Substitutions in a minibinder against a Bacteroidota thioredoxin domain-containing protein

The target is a thioredoxin domain-containing protein from Bacteroidota.

Target sequence: MTDSLKQKIATEKGLIAYFYSDRCAPCISLRPKVSQMVGGGFPGMGLVFINSEDHPETTAHFSVFANPAIIVFFEGKEYRRYSKYISINELGGDIERIYTMVFE

Starting binder sequence: SRAALREQAIEALQRLIARAEGLPPTPETRRSFRDLYIGADAIELAEDDDDDDTAIHIYRITLKSFARIERRLDRLAQ

Here is the predicted structure of the unmutated complex.
């Protein structure tokens, strides 16, 4: 998982990595909202879901200490990260400010 | 450096706005203004960011966008 995620980060213009746990109720409720916002507003962004319990090495590599966690990458580098109390409006607004410049 | 990239981005923005103002008011010229103003917002975002590495990254993205806009303006001027 770690190497495939690093490859996607390096090669995709924009990528959202969503870290979750099956026992994380906020993760379950947030996941479809993130998918809908990305698919509807930012179709060029890649969206990858990482189960933190199945991939503890990947979770540790990216310094993810809580679920849910979201890391947004543009052009191979981390732009923003969010954990625990994630606002869809804040996430979407932050993506919007960069997205057009990257995908134009 | 962060300060050097900021100066480059502001200079490019001002120069490209002036170039776009010299072109006929076509849909492509209007799109160029829209794209330049998106870059202007990104410069403000980078200026306000407390993390130097994030600010530098935003300036670099913005400068790449301005380079694409400059090539478009070159084509429109021909």
């Amino acid at each position: 998982m770690t190497d495939s995620l690093k490859q996607k980060i390096a090669t995709e213009k924009g990528l959202i990595a969503y870290f979750y746990s099956d026992r994380c109720a906020p993760c379950i409720s947030l996941r479809p909202k993130v998918s809908q916002m990305v698919g509807g507003g930012f179709p060029g962004m890649g969206l990858v879901f990482i189960n933190s319990e199945d991939h503890p090495e990947t979770t540790a590599h990216f310094s993810v200490f809580a679920n849910p966690a979201i890391i947004v990458f543009f052009e191979g580098k981390e732009y923003r990260r969010y954990s625990k109390y994630i606002s869809i409006n804040e996430l979407g607004g932050d993506i919007e400010r960069i997205y057009t410049m990257v995908f134009e | 450096s962060r300060a050097a990239l900021r100066e480059q981005a502001i200079e490019a923005l001002q120069r490209l706005i002036a170039r776009a103002e010299g072109l006929p008011p076509t849909p492509e010229t209007r799109r160029s203004f829209r794209d330049l103003y998106i870059g202007a917002d990104a410069i403000e975002l980078a200026e306000d960011d407390d993390d130097d590495d994030t600010a530098i990254h935003i300036y670099r993205i913005t400068l790449k966008s301005f380079a694409r806009i400059e090539r478009r303006l070159d084509r429109l001027a021909q």

All structures and changes in binding described here are computed, and none is measured.

The starting binder is the initial working design. Its Ser32, in helix 2, has no steady target contact. Will the target be bound less tightly after p.Ser32Ala?

Prediction: No, about equally tightly. Alanine makes no contact either, so the hydroxyl seems dispensable. The working design stays unchanged.

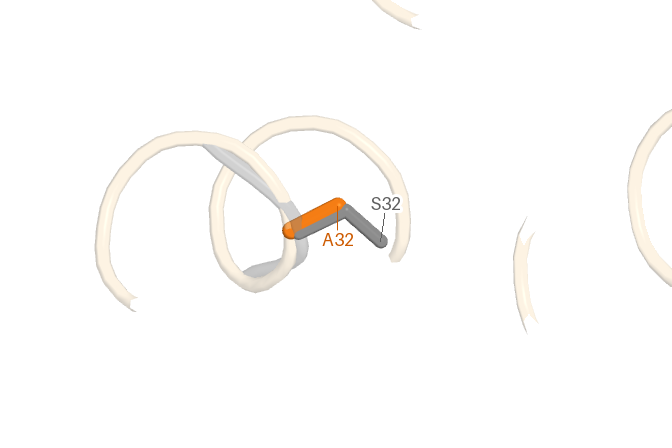
Close-up of p.Ser32Ala, with no target residue in range; close-ups show old side chains gray, new ones orange and target residues blue. The close-ups each come from a single predicted structure, whose polar contacts are dashed; a bond that most other predictions lack is treated as absent in the text.

Binder Ile38, in helix 2, rests against target Thr100 and Met101, while binder Arg72, in helix 3, has no steady partner. Would p.Ile38Ser with p.Arg72Tyr disrupt binding?

Prediction: Yes, severely. No reliable complex emerges. Serine probably gives up useful hydrophobic contact, though the two substitutions cannot be separated.

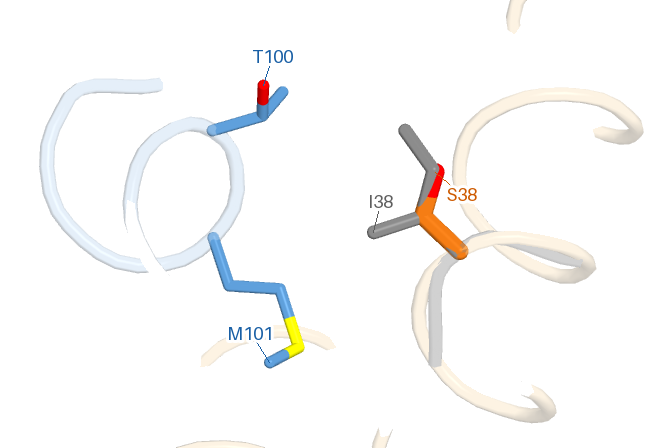
p.Ile38Ser, overlaid on the working design's pose, with target Thr100 and Met101.

Binder Gly39, in helix 2, just grazes target Met101. True or false: p.Gly39His changes binding very little.

Prediction: False; binding deteriorates greatly, and the mutant's placement is uncertain. There is probably no room for a ring so near Met101.

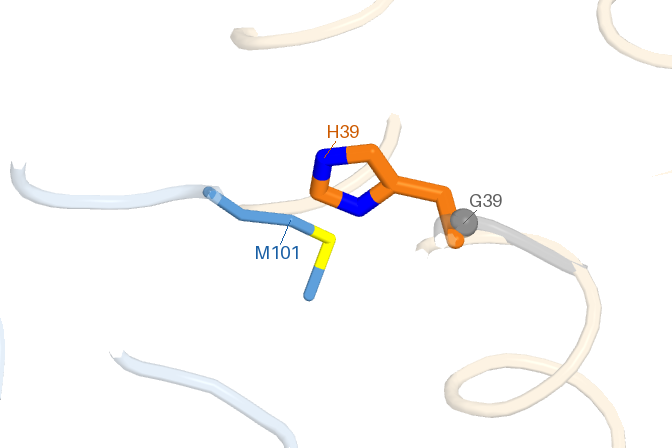
p.Gly39His, overlaid on the working design's pose, with target Met101.

Binder Asp41, in helix 2, forms a salt bridge with target Arg97. Is complex formation favored or disfavored by p.Asp41Glu?

Prediction: Strongly disfavored, with no dependable binding arrangement. The charge is preserved, so the extra methylene may misplace the carboxylate.

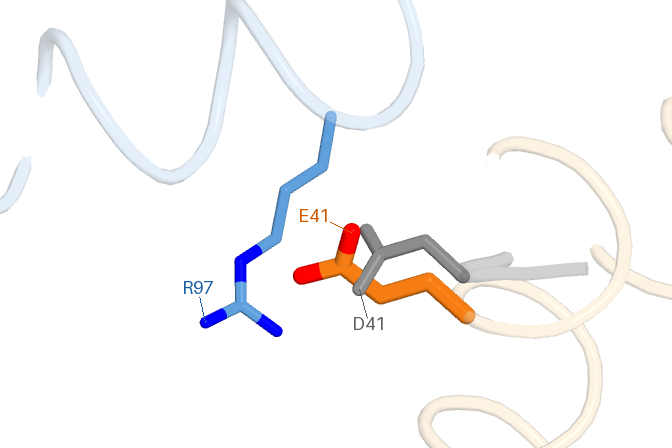
p.Asp41Glu with target Arg97.

Binder Leu45, in helix 2, lies against target Arg97. Would p.Leu45Phe leave the binder holding the target any differently?

Prediction: Yes, far more weakly. Phenylalanine touches target Tyr79 as well as Arg97, but its rigid ring may fit poorly. An added contact need not mean a better interface.

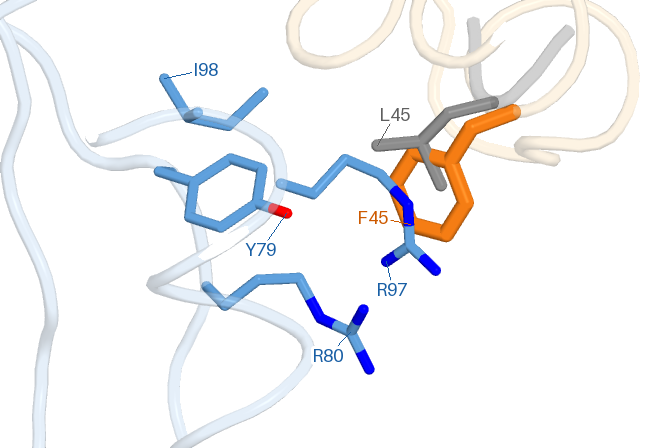
p.Leu45Phe among target Tyr79, Arg80, Arg97 and Ile98.

Binder Arg60, in helix 3, makes no lasting target contact. Will the target be bound less tightly after p.Arg60Leu?

Prediction: Yes, less tightly. Leucine also lacks a partner, although binder His57 gains contact with target Phe74. These contacts do not explain the loss.

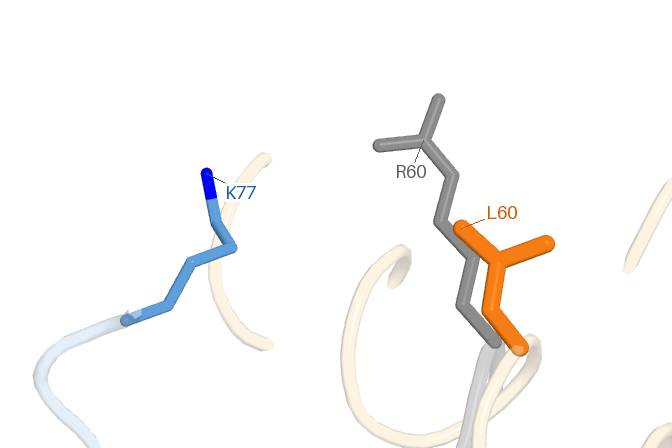
p.Arg60Leu with target Lys77.

Binder Asp49, in a loop, forms a salt bridge with target Arg80. Would p.Asp49Ser disrupt binding?

Prediction: Yes, binding weakens. Serine makes no steady contact, and losing the charge pair is the likely cause.

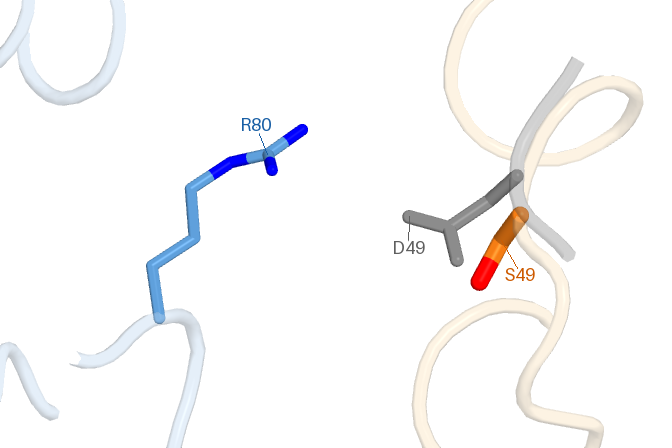
p.Asp49Ser with target Arg80.

Binder Ile38 still meets target Thr100 and Met101, and binder Arg72 has no partner. True or false: p.Ile38Trp with p.Arg72His changes binding very little.

Prediction: False; binding deteriorates sharply, and no convincing complex forms. Tryptophan may be too bulky here, but the change at 72 could contribute.

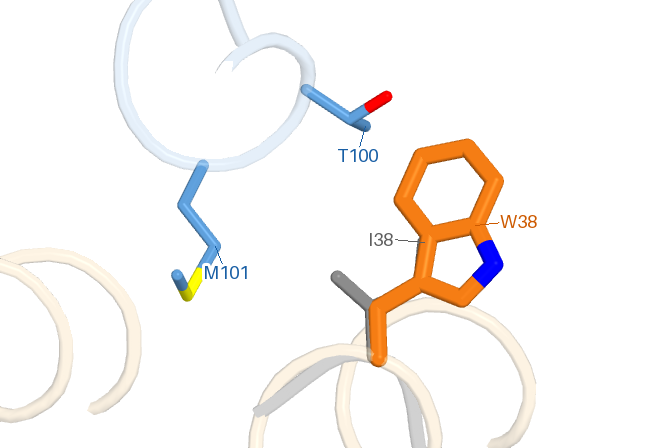
p.Ile38Trp, overlaid on the working design's pose, with target Thr100 and Met101.

Binder Ala42, in helix 2, touches target Met101, and binder Lys64, in helix 3, forms a salt bridge with target Glu75. Is complex formation favored or disfavored by p.Ala42Ser with p.Lys64Glu?

Prediction: Heavily disfavored, leaving the docking uncertain. A hydroxyl beside a nonpolar methionine and an acid facing another acid could each be responsible.

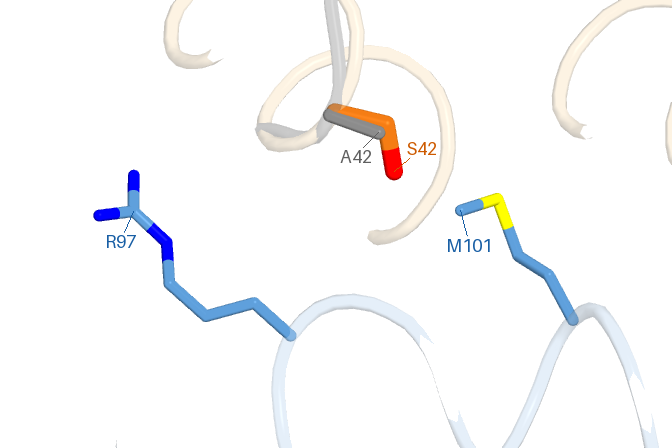
p.Ala42Ser, overlaid on the working design's pose, with target Arg97 and Met101.

Binder Arg31 and Arg34, in helix 2, have no steady target contacts. Would p.Arg31Pro with p.Arg34Lys make any difference to binding?

Prediction: Yes, the mutant binds more weakly. Neither new residue engages the target, so contacts offer no explanation. Proline might disturb the helix, but it is not tested alone.

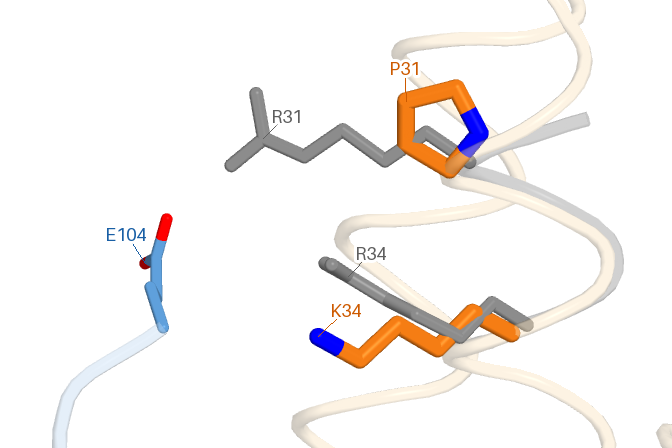
p.Arg31Pro and p.Arg34Lys with target Glu104.

Binder Ile61, in helix 3, nestles against target Ile98, Met101 and Val102, while binder Ile38 meets target Thr100 and Met101. Will the target be bound less tightly after p.Ile38Val with p.Ile61Asn?

Prediction: Yes, much less tightly, with no trustworthy pose. A polar amide in a hydrophobic patch is a plausible cause, although the shorter valine may share the blame.

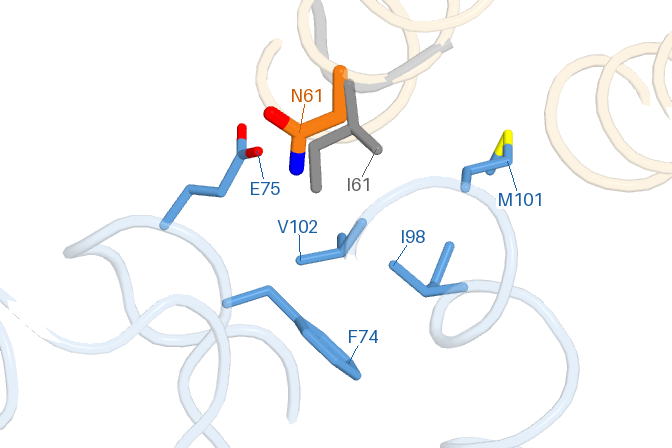
p.Ile61Asn, overlaid on the working design's pose, with target Phe74, Glu75, Ile98, Met101 and Val102.

Binder Ala42 sets its methyl group against target Met101. Would p.Ala42Val disrupt binding?

Prediction: Yes, severely, and the complex cannot be placed with confidence. Valine is also nonpolar, so its branched bulk is the likely problem.

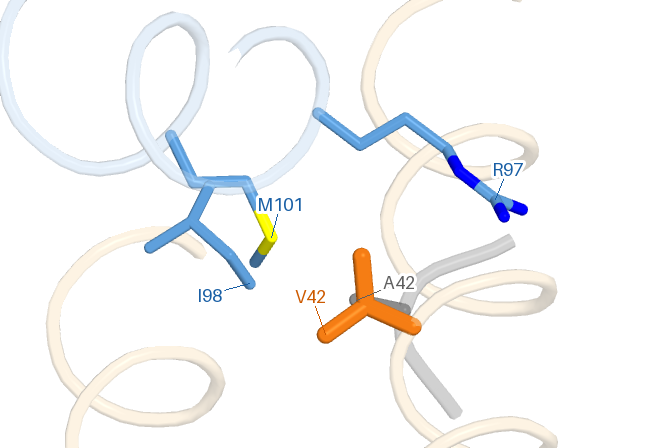
p.Ala42Val with target Arg97, Ile98 and Met101.

Binder Asp35, in helix 2, sits near the similarly charged target Glu104, and binder Asp49 pairs with target Arg80. True or false: p.Asp35His with p.Asp49Glu changes binding very little.

Prediction: False; binding improves. His35 lies against Glu104 and hydrogen-bonds to it, while Glu49 keeps the salt bridge to Arg80. Replacing repulsion with a hydrogen bond probably helps, but neither substitution is tested alone. This mutant becomes the working design.

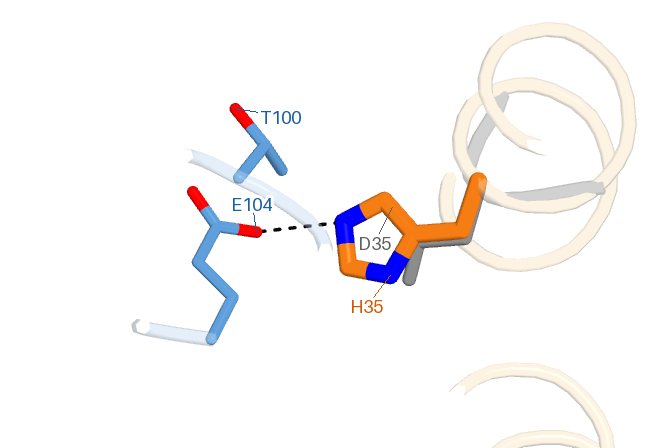
p.Asp35His with target Thr100 and Glu104.

Binder Phe33, in helix 2, has no steady contact with the target. Is complex formation favored or disfavored by p.Phe33Leu?

Prediction: Favored. Leucine has no target partner either, but binder His35 now also touches target Thr100, perhaps because the helix settles differently. This substitution joins the working design.

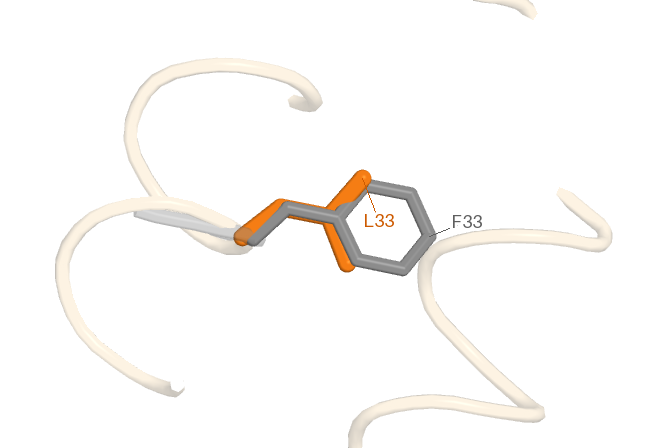
p.Phe33Leu, with no target residue in range.

Binder Ser32, now next to Leu33, still lacks a target partner. Would p.Ser32Ala leave this working design binding any differently?

Prediction: No, essentially no differently. Alanine again stays clear of the target, and it is not carried forward.

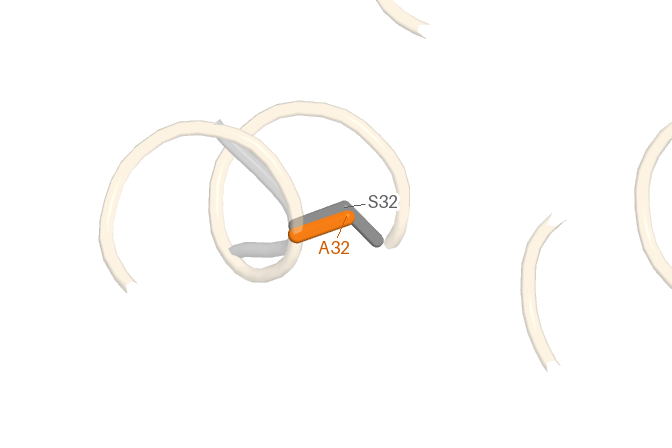
p.Ser32Ala, with no target residue close enough to draw.

Binder Thr29, like Ser32, lies in helix 2 without steady target contact. Will the target be bound less tightly after p.Thr29Val with p.Ser32Ala?

Prediction: No, about equally tightly. Neither replacement reaches the target, which probably explains why both hydroxyls can go. The working design is retained.

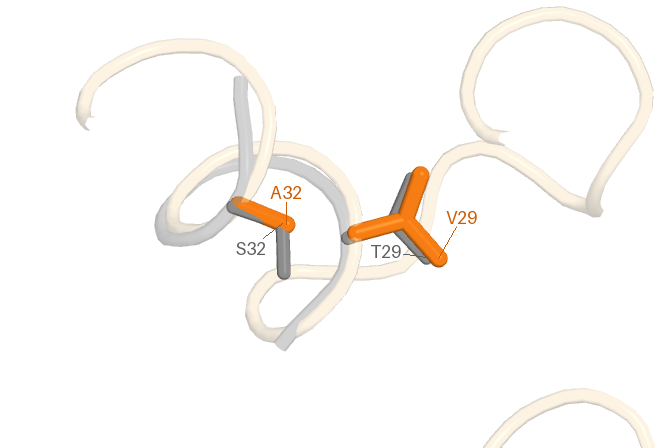
p.Thr29Val and p.Ser32Ala, with no target residue in range.

Binder Asp48, at the end of helix 2, and binder Ser32 make no lasting target contacts. Would p.Ser32Ala with p.Asp48Glu disrupt binding?

Prediction: No, binding looks undisturbed. Neither new side chain finds a partner, and the charge at 48 is preserved. Neither substitution is adopted.

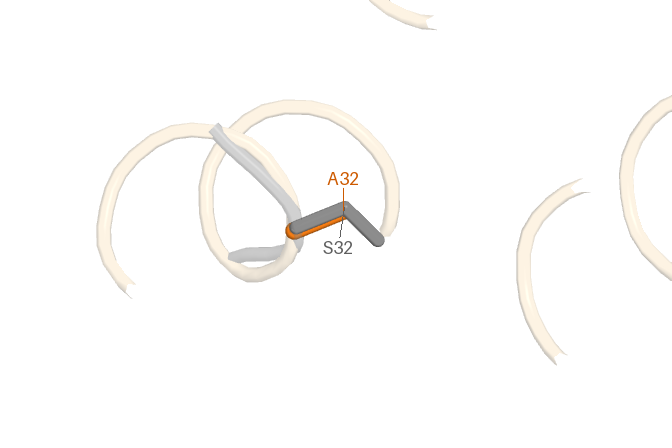
p.Ser32Ala, with no target residue nearby.

Binder Glu49, in the loop, forms a salt bridge with target Arg80. True or false: p.Glu49Gln changes binding very little.

Prediction: False; binding deteriorates. Glutamine is similar in size but neutral, and it holds no steady contact. Together with the serine result, this suggests that negative charge is what matters here. The working design keeps Glu49.

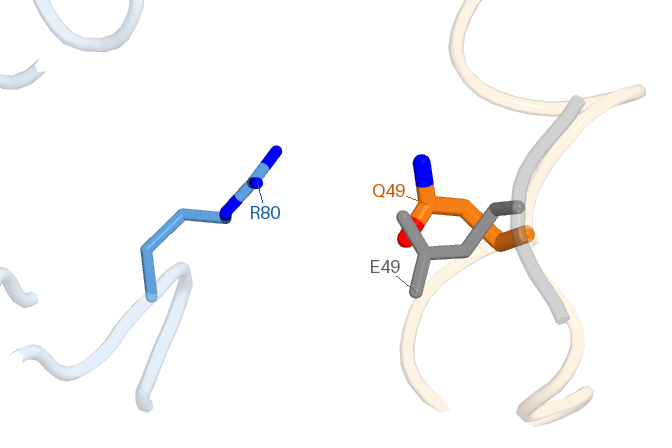
p.Glu49Gln with target Arg80.

The best design overall carries p.Phe33Leu, p.Asp35His and p.Asp49Glu. It is predicted to bind far better than the starting binder, through a confidently modelled interface.

Final binder sequence: SRAALREQAIEALQRLIARAEGLPPTPETRRSLRHLYIGADAIELAEDEDDDDTAIHIYRITLKSFARIERRLDRLAQ

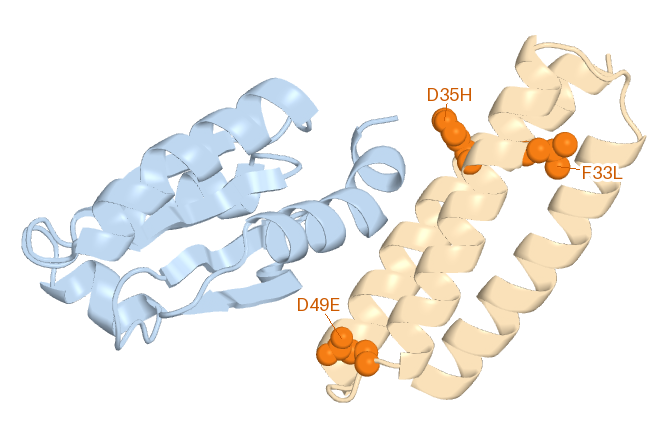
The final complex, with the target pale blue, the binder pale orange and side chains that differ from the start as orange spheres.

The predictions favor a close, largely nonpolar fit around target Ile98, Thr100, Met101 and Val102. Binder Ile38, Ile58 and Ile61 supply aliphatic surface, with Ala42, Thr62 and Ser65 also meeting Met101. Positions 39 and 42 appear to need very small side chains, and leucine suits position 45, against target Tyr79 and Arg97, better than phenylalanine. Evidence for isoleucine at 38 and 61 comes only from paired substitutions, and positions 58, 62 and 65 are untested.

Around this patch, the predictions favor complementary polar groups on the binder: aspartate at 41 for target Arg97, an acid at 49 for target Arg80, and probably lysine at 64 for target Glu75 and histidine at 35 for target Glu104. Binder His57 and Arg68, also untested, hydrogen-bond to the backbone of target Phe74 and Met101, respectively. Among positions without steady partners, leucine is preferred to phenylalanine at 33 and arginine to leucine at 60, while 29, 32 and 48 tolerate the mild changes tried. The changes to avoid, as modelled, are extra bulk at 39, 42 or 45, a longer acid at 41, a neutral residue at 49 and, less certainly, polar replacements in the hydrophobic patch or proline in helix 2.